# Mutating a minibinder against an HD domain protein

The binder covers a mixed surface on an HD domain-containing protein from Pseudomonadota: two leucines flanking a glutamate, a phenylalanine beside a lysine, and a valine near two aspartates and an arginine. The 94-residue minibinder meets it with helices 1, 3 and 4.

Target sequence: MTDVAPVTLAQLRAAFPALPESPLIDRAFAYARDRSPAYLFNHVARSWMFAARLAALELVEHDAEVLAVSTLLHDLGLTDHAPGPNRFEVNGAGVAAAFAREQGFDDRRAQLVWDSIALHATPSISVFKEPEVALCARGIGIDFGTPDNDVLGAAAIASTIAAAPRLDMKRRFTACLCHMAKTRPEITYANFIRDFGERLVPGYRAPSWVDAVFSGPFSE

Starting binder: GGKDVKELREKLIQFAYRHGSPLTPELRGAISGLSAKAIDIVSKNPDMEDTKVVAMVQKAVKAAFSNYDKHFVNRGASQVVRFILRLRRKRARQ

Structure prediction before any mutation:
Amino acid sequence: MTDVAPVTLAQLRAAFPALPESPLIDRAFAYARDRSPAYLFNHVARSWMFAARLAALELVEHDAEVLAVSTLLHDLGLTDHAPGPNRFEVNGAGVAAAFAREQGFDDRRAQLVWDSIALHATPSISVFKEPEVALCARGIGIDFGTPDNDVLGAAAIASTIAAAPRLDMKRRFTACLCHMAKTRPEITYANFIRDFGERLVPGYRAPSWVDAVFSGPFSE
Amino acid sequence: GGKDVKELREKLIQFAYRHGSPLTPELRGAISGLSAKAIDIVSKNPDMEDTKVVAMVQKAVKAAFSNYDKHFVNRGASQVVRFILRLRRKRARQ
């Protein structure tokens, strides 16, 4: 529903009072809200909540501002506000890191934002990186039903969804990804959107690694 | 029980492999002892707050892996903590 107001920061904090607070986090929240349709903004807000809840539950030392910026801005690459020639994770990581530097992040903190977002859909790698990078990917993954749902438990998940409703997330997210696969197929061949293109977008044709190997100029 | 200890031990062996750490007799012994200790903590504290159980488990991980760098210890702790939290949820459901 395009006219439904996205979740507010007050609503999130009522659901999880230990959610970190700072003026910088407020600015990141507003930045993401102003650049995302409501369903997508609620998704990134839930992702932040899930990541913050995991960190609190597991007693993980981390930079709360890096985690907030990374989770809240992680899907900018799916919007018109992070255009670019690369996979959407990288396009979005660049915009988010630039935002972070504008807010005063040094190179280390900005790199953590970049890594978190660039790798957010590659948990087989991101969970081996710094706490902020790992927590970001794990929090996002909970919104798609990963095994970390069992770590948080049903009550925490239900509370987060009640605060930030999904707003037809499955259908709208799928439509967004299919649109990208249709209009910019070349930036989808190396990420998870390839599956949406191959299964749901008529005429979508991705390059074959098998063909590349056997079409090479060498005898073996 | 004994089944939970075996399962956690197997997960920690796989963790060590993925981290690229050789499975020396010292590491295998530390993994076995830690697995038993972590399950014992869960079994003896069914009504304790989750974060207090996590703190006890993290202390056990640090002790078991005292000769390893902070990265190995933190990631190993994450494996054990995730396991014991899932186990506590399962046992609470009976």

All structures and outcomes here are computed predictions, and none has been checked by experiment. Each candidate carries mutations in the binder and is compared with the current lead, the best design so far.

## R18Q and Q58K

What happens when helix 1 gives up a positive charge and helix 3 gains one?

Result: Predicted binding is greatly improved, and this candidate becomes the current lead. Gln18 rests against target Phe128, as arginine does. Lys58 keeps glutamine's hydrogen bond to the backbone of target Glu58 and adds one to that of Leu59. The added bond may help, but the two mutations' contributions cannot be separated.

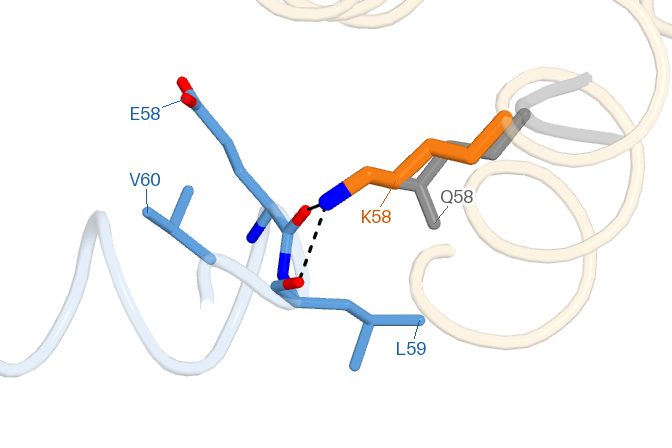
Q58K beside target Glu58, Leu59 and Val60, with the old side chain gray, the new one orange and target residues blue. In every panel, a dashed line is a polar contact in that particular model; a bond that most other predictions lack is treated as absent in the text.

## R75V

How does a small valine compare with arginine on helix 4?

Result: R75V comes out ahead in the prediction and is carried forward. Valine keeps the contact with target Phe128 but gives up the hydrogen bond to its backbone, which binder His71 now supplies. A compact nonpolar side chain plausibly suits this aromatic neighbor better than a long, charged one.

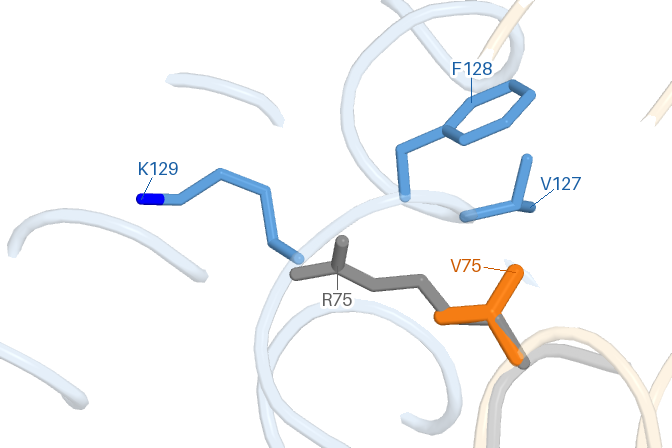
R75V near target Val127, Phe128 and Lys129.

## R82Y and R89I

What if two other helix 4 arginines become tyrosine and isoleucine?

Result: The candidate falls far behind in the prediction. In the current lead, Arg82 forms a salt bridge with target Asp148, and Arg89 hydrogen-bonds to the backbone of target Val151. Tyr82 instead lies against Val151, and Ile89 against target Asp150. The lost polar links probably outweigh any relief from removing a positive charge near target Arg138.

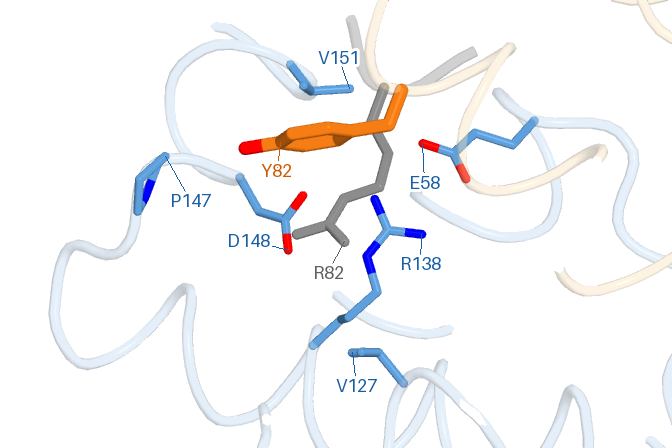
R82Y with target Arg138, Asp148 and Val151.

## H71Y and L85Y

How does helix 4 fare with two new tyrosines?

Result: Predicted binding is sharply reduced. Tyr71 extends histidine's backbone hydrogen bonding from target Phe128 to Lys129, while Tyr85 keeps leucine's contacts and bonds to the backbone of target Leu57. However, binder Asp50 and Thr51 lose touch with Leu57, suggesting that the larger rings unsettle the surrounding fit.

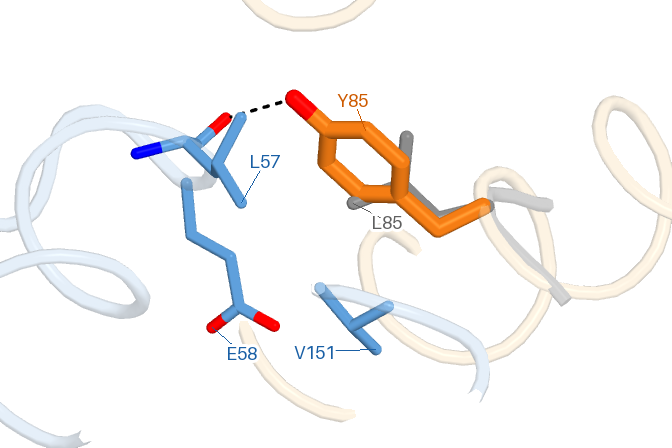
L85Y among target Leu57, Glu58 and Val151.

## V54N and R89L

What follows from a polar asparagine on helix 3 and a nonpolar leucine on helix 4?

Result: This pair comes out far behind in the prediction. In the current lead, Val54 sits against target Glu58 and Leu59, and Arg89 bonds to the target backbone at Val151. The candidate cannot be placed reliably on the target, so there are no new contacts to interpret.

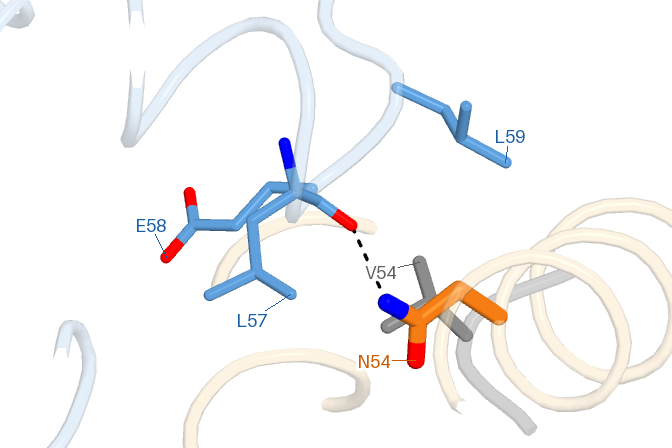
V54N alongside target Leu57, Glu58 and Leu59.

## T51L

Does it matter whether helix 3 presents threonine or leucine?

Result: With T51L, predicted binding is reduced. Both side chains touch target Leu57 and Leu59, so the contacts do not explain the difference. Nonpolar neighbors alone are no guarantee that a larger, more hydrophobic residue will help.

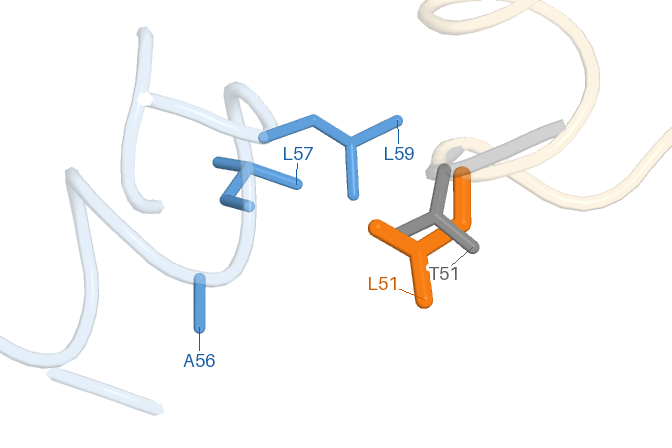
T51L next to target Ala56, Leu57 and Leu59.

## R82K and R89E

What if helix 4 keeps the charge at position 82 and reverses it at 89?

Result: Predicted binding is greatly reduced. Lys82 remains near target Arg138 but lacks arginine's salt bridge to Asp148, possibly leaving the repulsion uncompensated. Glu89 loses the backbone bond to target Val151 and only grazes Asp150. Either mutation could be responsible.

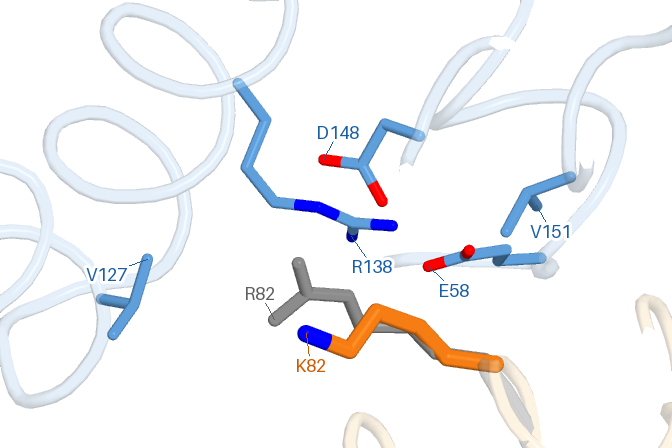
R82K near target Arg138, Asp148 and Val151.

## V75L and R82E

How do a larger nonpolar residue and a charge reversal combine on helix 4?

Result: The prediction puts this candidate far behind. Its position on the target is too uncertain to show what becomes of Val75's contact with target Phe128. Glutamate cannot reproduce Arg82's salt bridge with target Asp148, which is one possible cause.

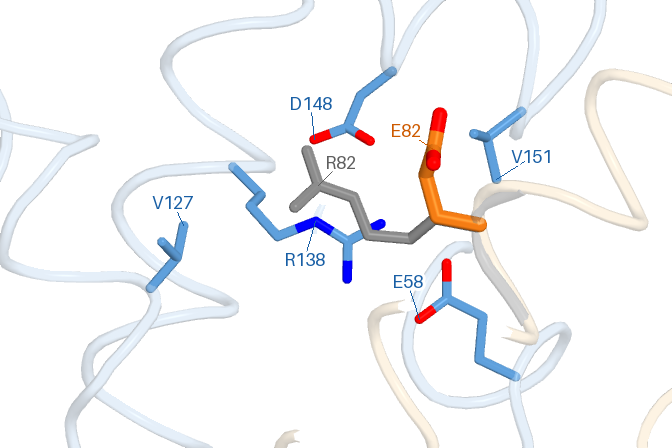
R82E, laid onto the earlier design's pose, with target Arg138, Asp148 and Val151.

## F15L and L85F

What happens when helix 1 loses an aromatic ring and helix 4 gains one?

Result: A large reduction in predicted binding follows. Leu15 still meets target Phe128, and Phe85 still meets target Leu57 and Val151. Elsewhere, binder Thr51 parts from Leu57, and binder Arg86 no longer nestles against target Asp150 and Val151. Extra bulk at position 85 may disturb its neighbors, though F15L could also contribute.

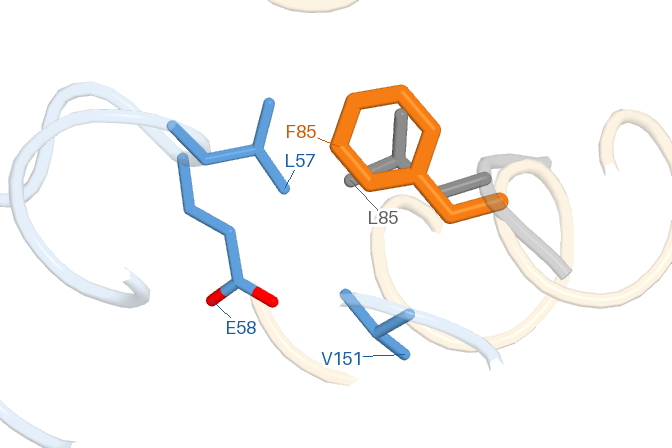
L85F beside target Leu57, Glu58 and Val151.

## R86D

What does a lone charge reversal on helix 4 do?

Result: R86D lands far behind in the prediction. Arg86 lies along target Asp150 and Val151 and forms a salt bridge with the former, whereas Asp86 makes no lasting contact. Aspartate is probably too short to cover this patch, and its acidic neighbors on the target may repel it.

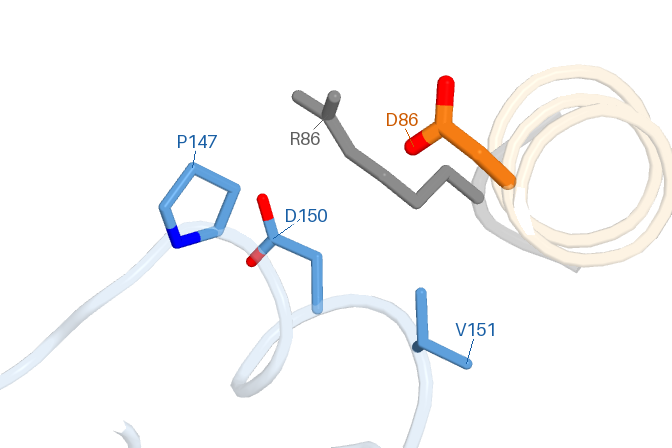
R86D with target Pro147, Asp150 and Val151.

## K58D and L85N

How does the binder respond to aspartate on helix 3 and asparagine on helix 4?

Result: Predicted binding is strongly reduced, and no dependable arrangement of the complex emerges. Chemistry suggests two costs. Aspartate cannot donate lysine's hydrogen bonds to the target backbone at Glu58 and Leu59, and asparagine is a poor substitute for leucine against nonpolar target Leu57 and Val151.

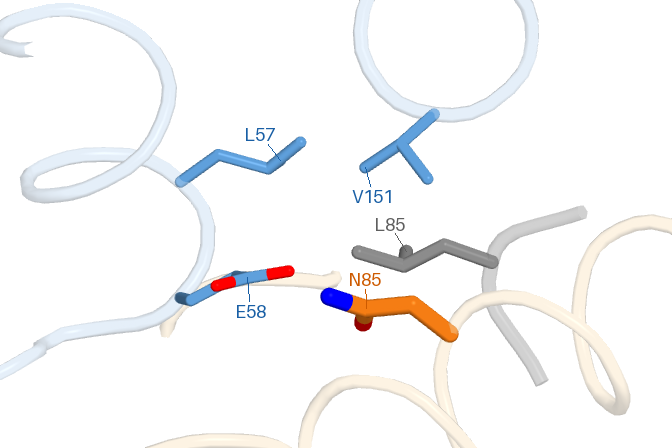
L85N near target Leu57, Glu58 and Val151.

## H19M and R86L

What comes of placing nonpolar side chains on both helix 1 and helix 4?

Result: The candidate comes out ahead in the prediction and becomes the current lead. Met19 settles against target Phe128, which histidine only brushes. Leu86 gives up the salt bridge but still covers target Asp150 and Val151, while binder Arg89 gains a bond to the Asp150 backbone. Taken with R86D, this suggests that covering the patch matters more than a positive charge at position 86, although the gain could come from either mutation.

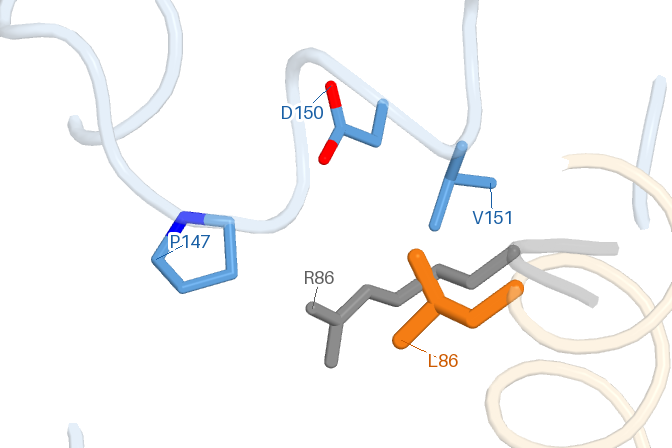
R86L alongside target Pro147, Asp150 and Val151.

## R9E and H71R

What if helix 1 trades an arginine for glutamate while helix 4 acquires an arginine?

Result: Predicted binding is essentially unchanged, so the current lead stays. Neither residue at position 9 makes persistent contact with the target. Arg71 preserves histidine's hydrogen bond to the backbone of target Phe128, which may matter more than the contact it loses with target Lys129.

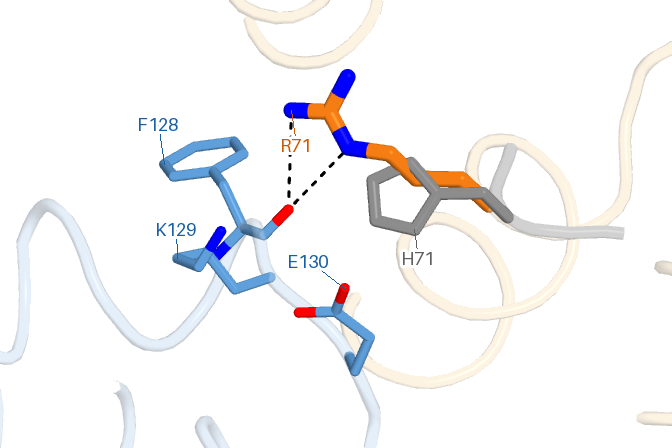
H71R beside target Phe128, Lys129 and Glu130.

## A55L and R89E

How does added bulk on helix 3 pair with a negative charge on helix 4?

Result: Together they reduce predicted binding. Leu55 makes fuller contact with target Leu59 than alanine does. Glu89, however, loses arginine's backbone bonds to target Asp150 and Val151 and brings a like charge close to Asp150, making it the likelier cause.

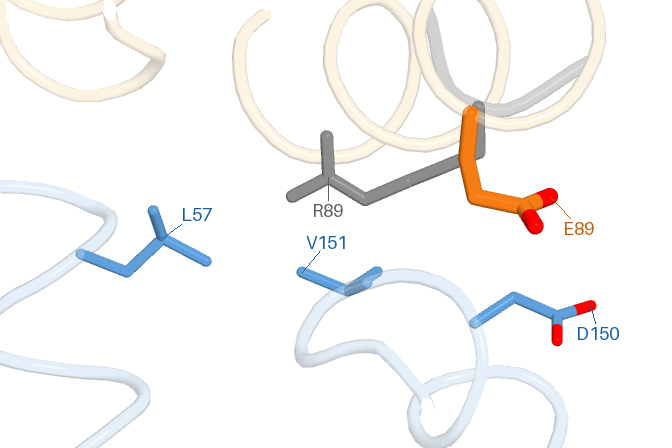
R89E near target Leu57, Asp150 and Val151.

## T51K and R82H

What is the effect of lysine on helix 3 with histidine on helix 4?

Result: This candidate comes out behind in the prediction. Lys51 keeps threonine's contact with target Leu59 but loses Leu57. His82 reaches target Asp148 through a hydrogen bond in place of arginine's salt bridge. Both changes may weaken the modelled interface.

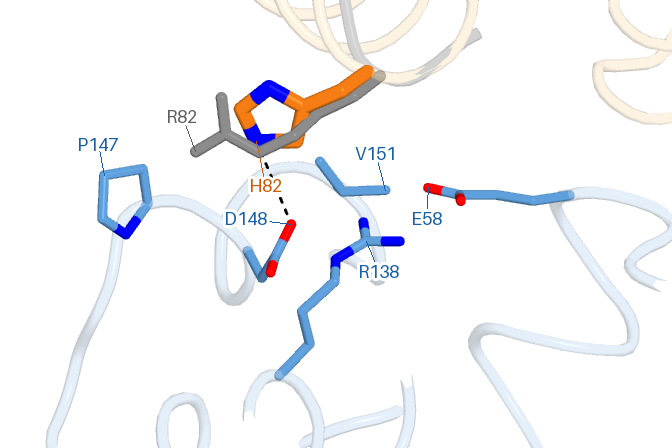
R82H with target Arg138, Pro147 and Asp148.

## What this target wants from a binder

The best design carries R18Q, H19M, Q58K, R75V and R86L, and its predicted binding is greatly improved over the start.

Final binder: GGKDVKELREKLIQFAYQMGSPLTPELRGAISGLSAKAIDIVSKNPDMEDTKVVAMVKKAVKAAFSNYDKHFVNVGASQVVRFILLLRRKRARQ

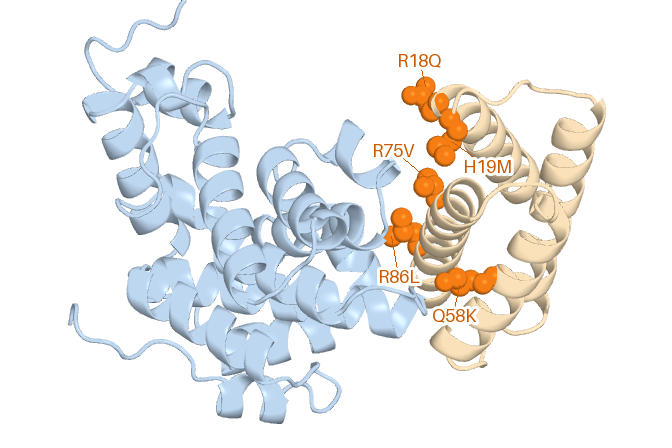
The final complex, with the target pale blue, the binder pale orange and side chains that differ from the start as orange spheres.

Around target Phe128, the predictions favor uncharged contacts from binder Gln18, Met19 and Val75, plus a hydrogen-bond donor at position 71. Of these, only valine's benefit is isolated by a single mutation. Along target Leu57 to Leu59, they favor compact Thr51 and Val54 on the binder, with Lys58 reaching the target backbone.

Near target Asp148, Asp150 and Val151, the favored binder combines leucines at 85 and 86 for close contact with Arg82 for a salt bridge and Arg89 for backbone bonds. Every candidate replacing Arg82, Leu85 or Arg89 falls behind, although each carries a second mutation.

The predictions argue most directly against leucine at binder position 51 and aspartate at 86. More tentatively, they discourage acidic residues at 58, 82 and 89, aromatic rings at 85, and asparagine at 54 or 85.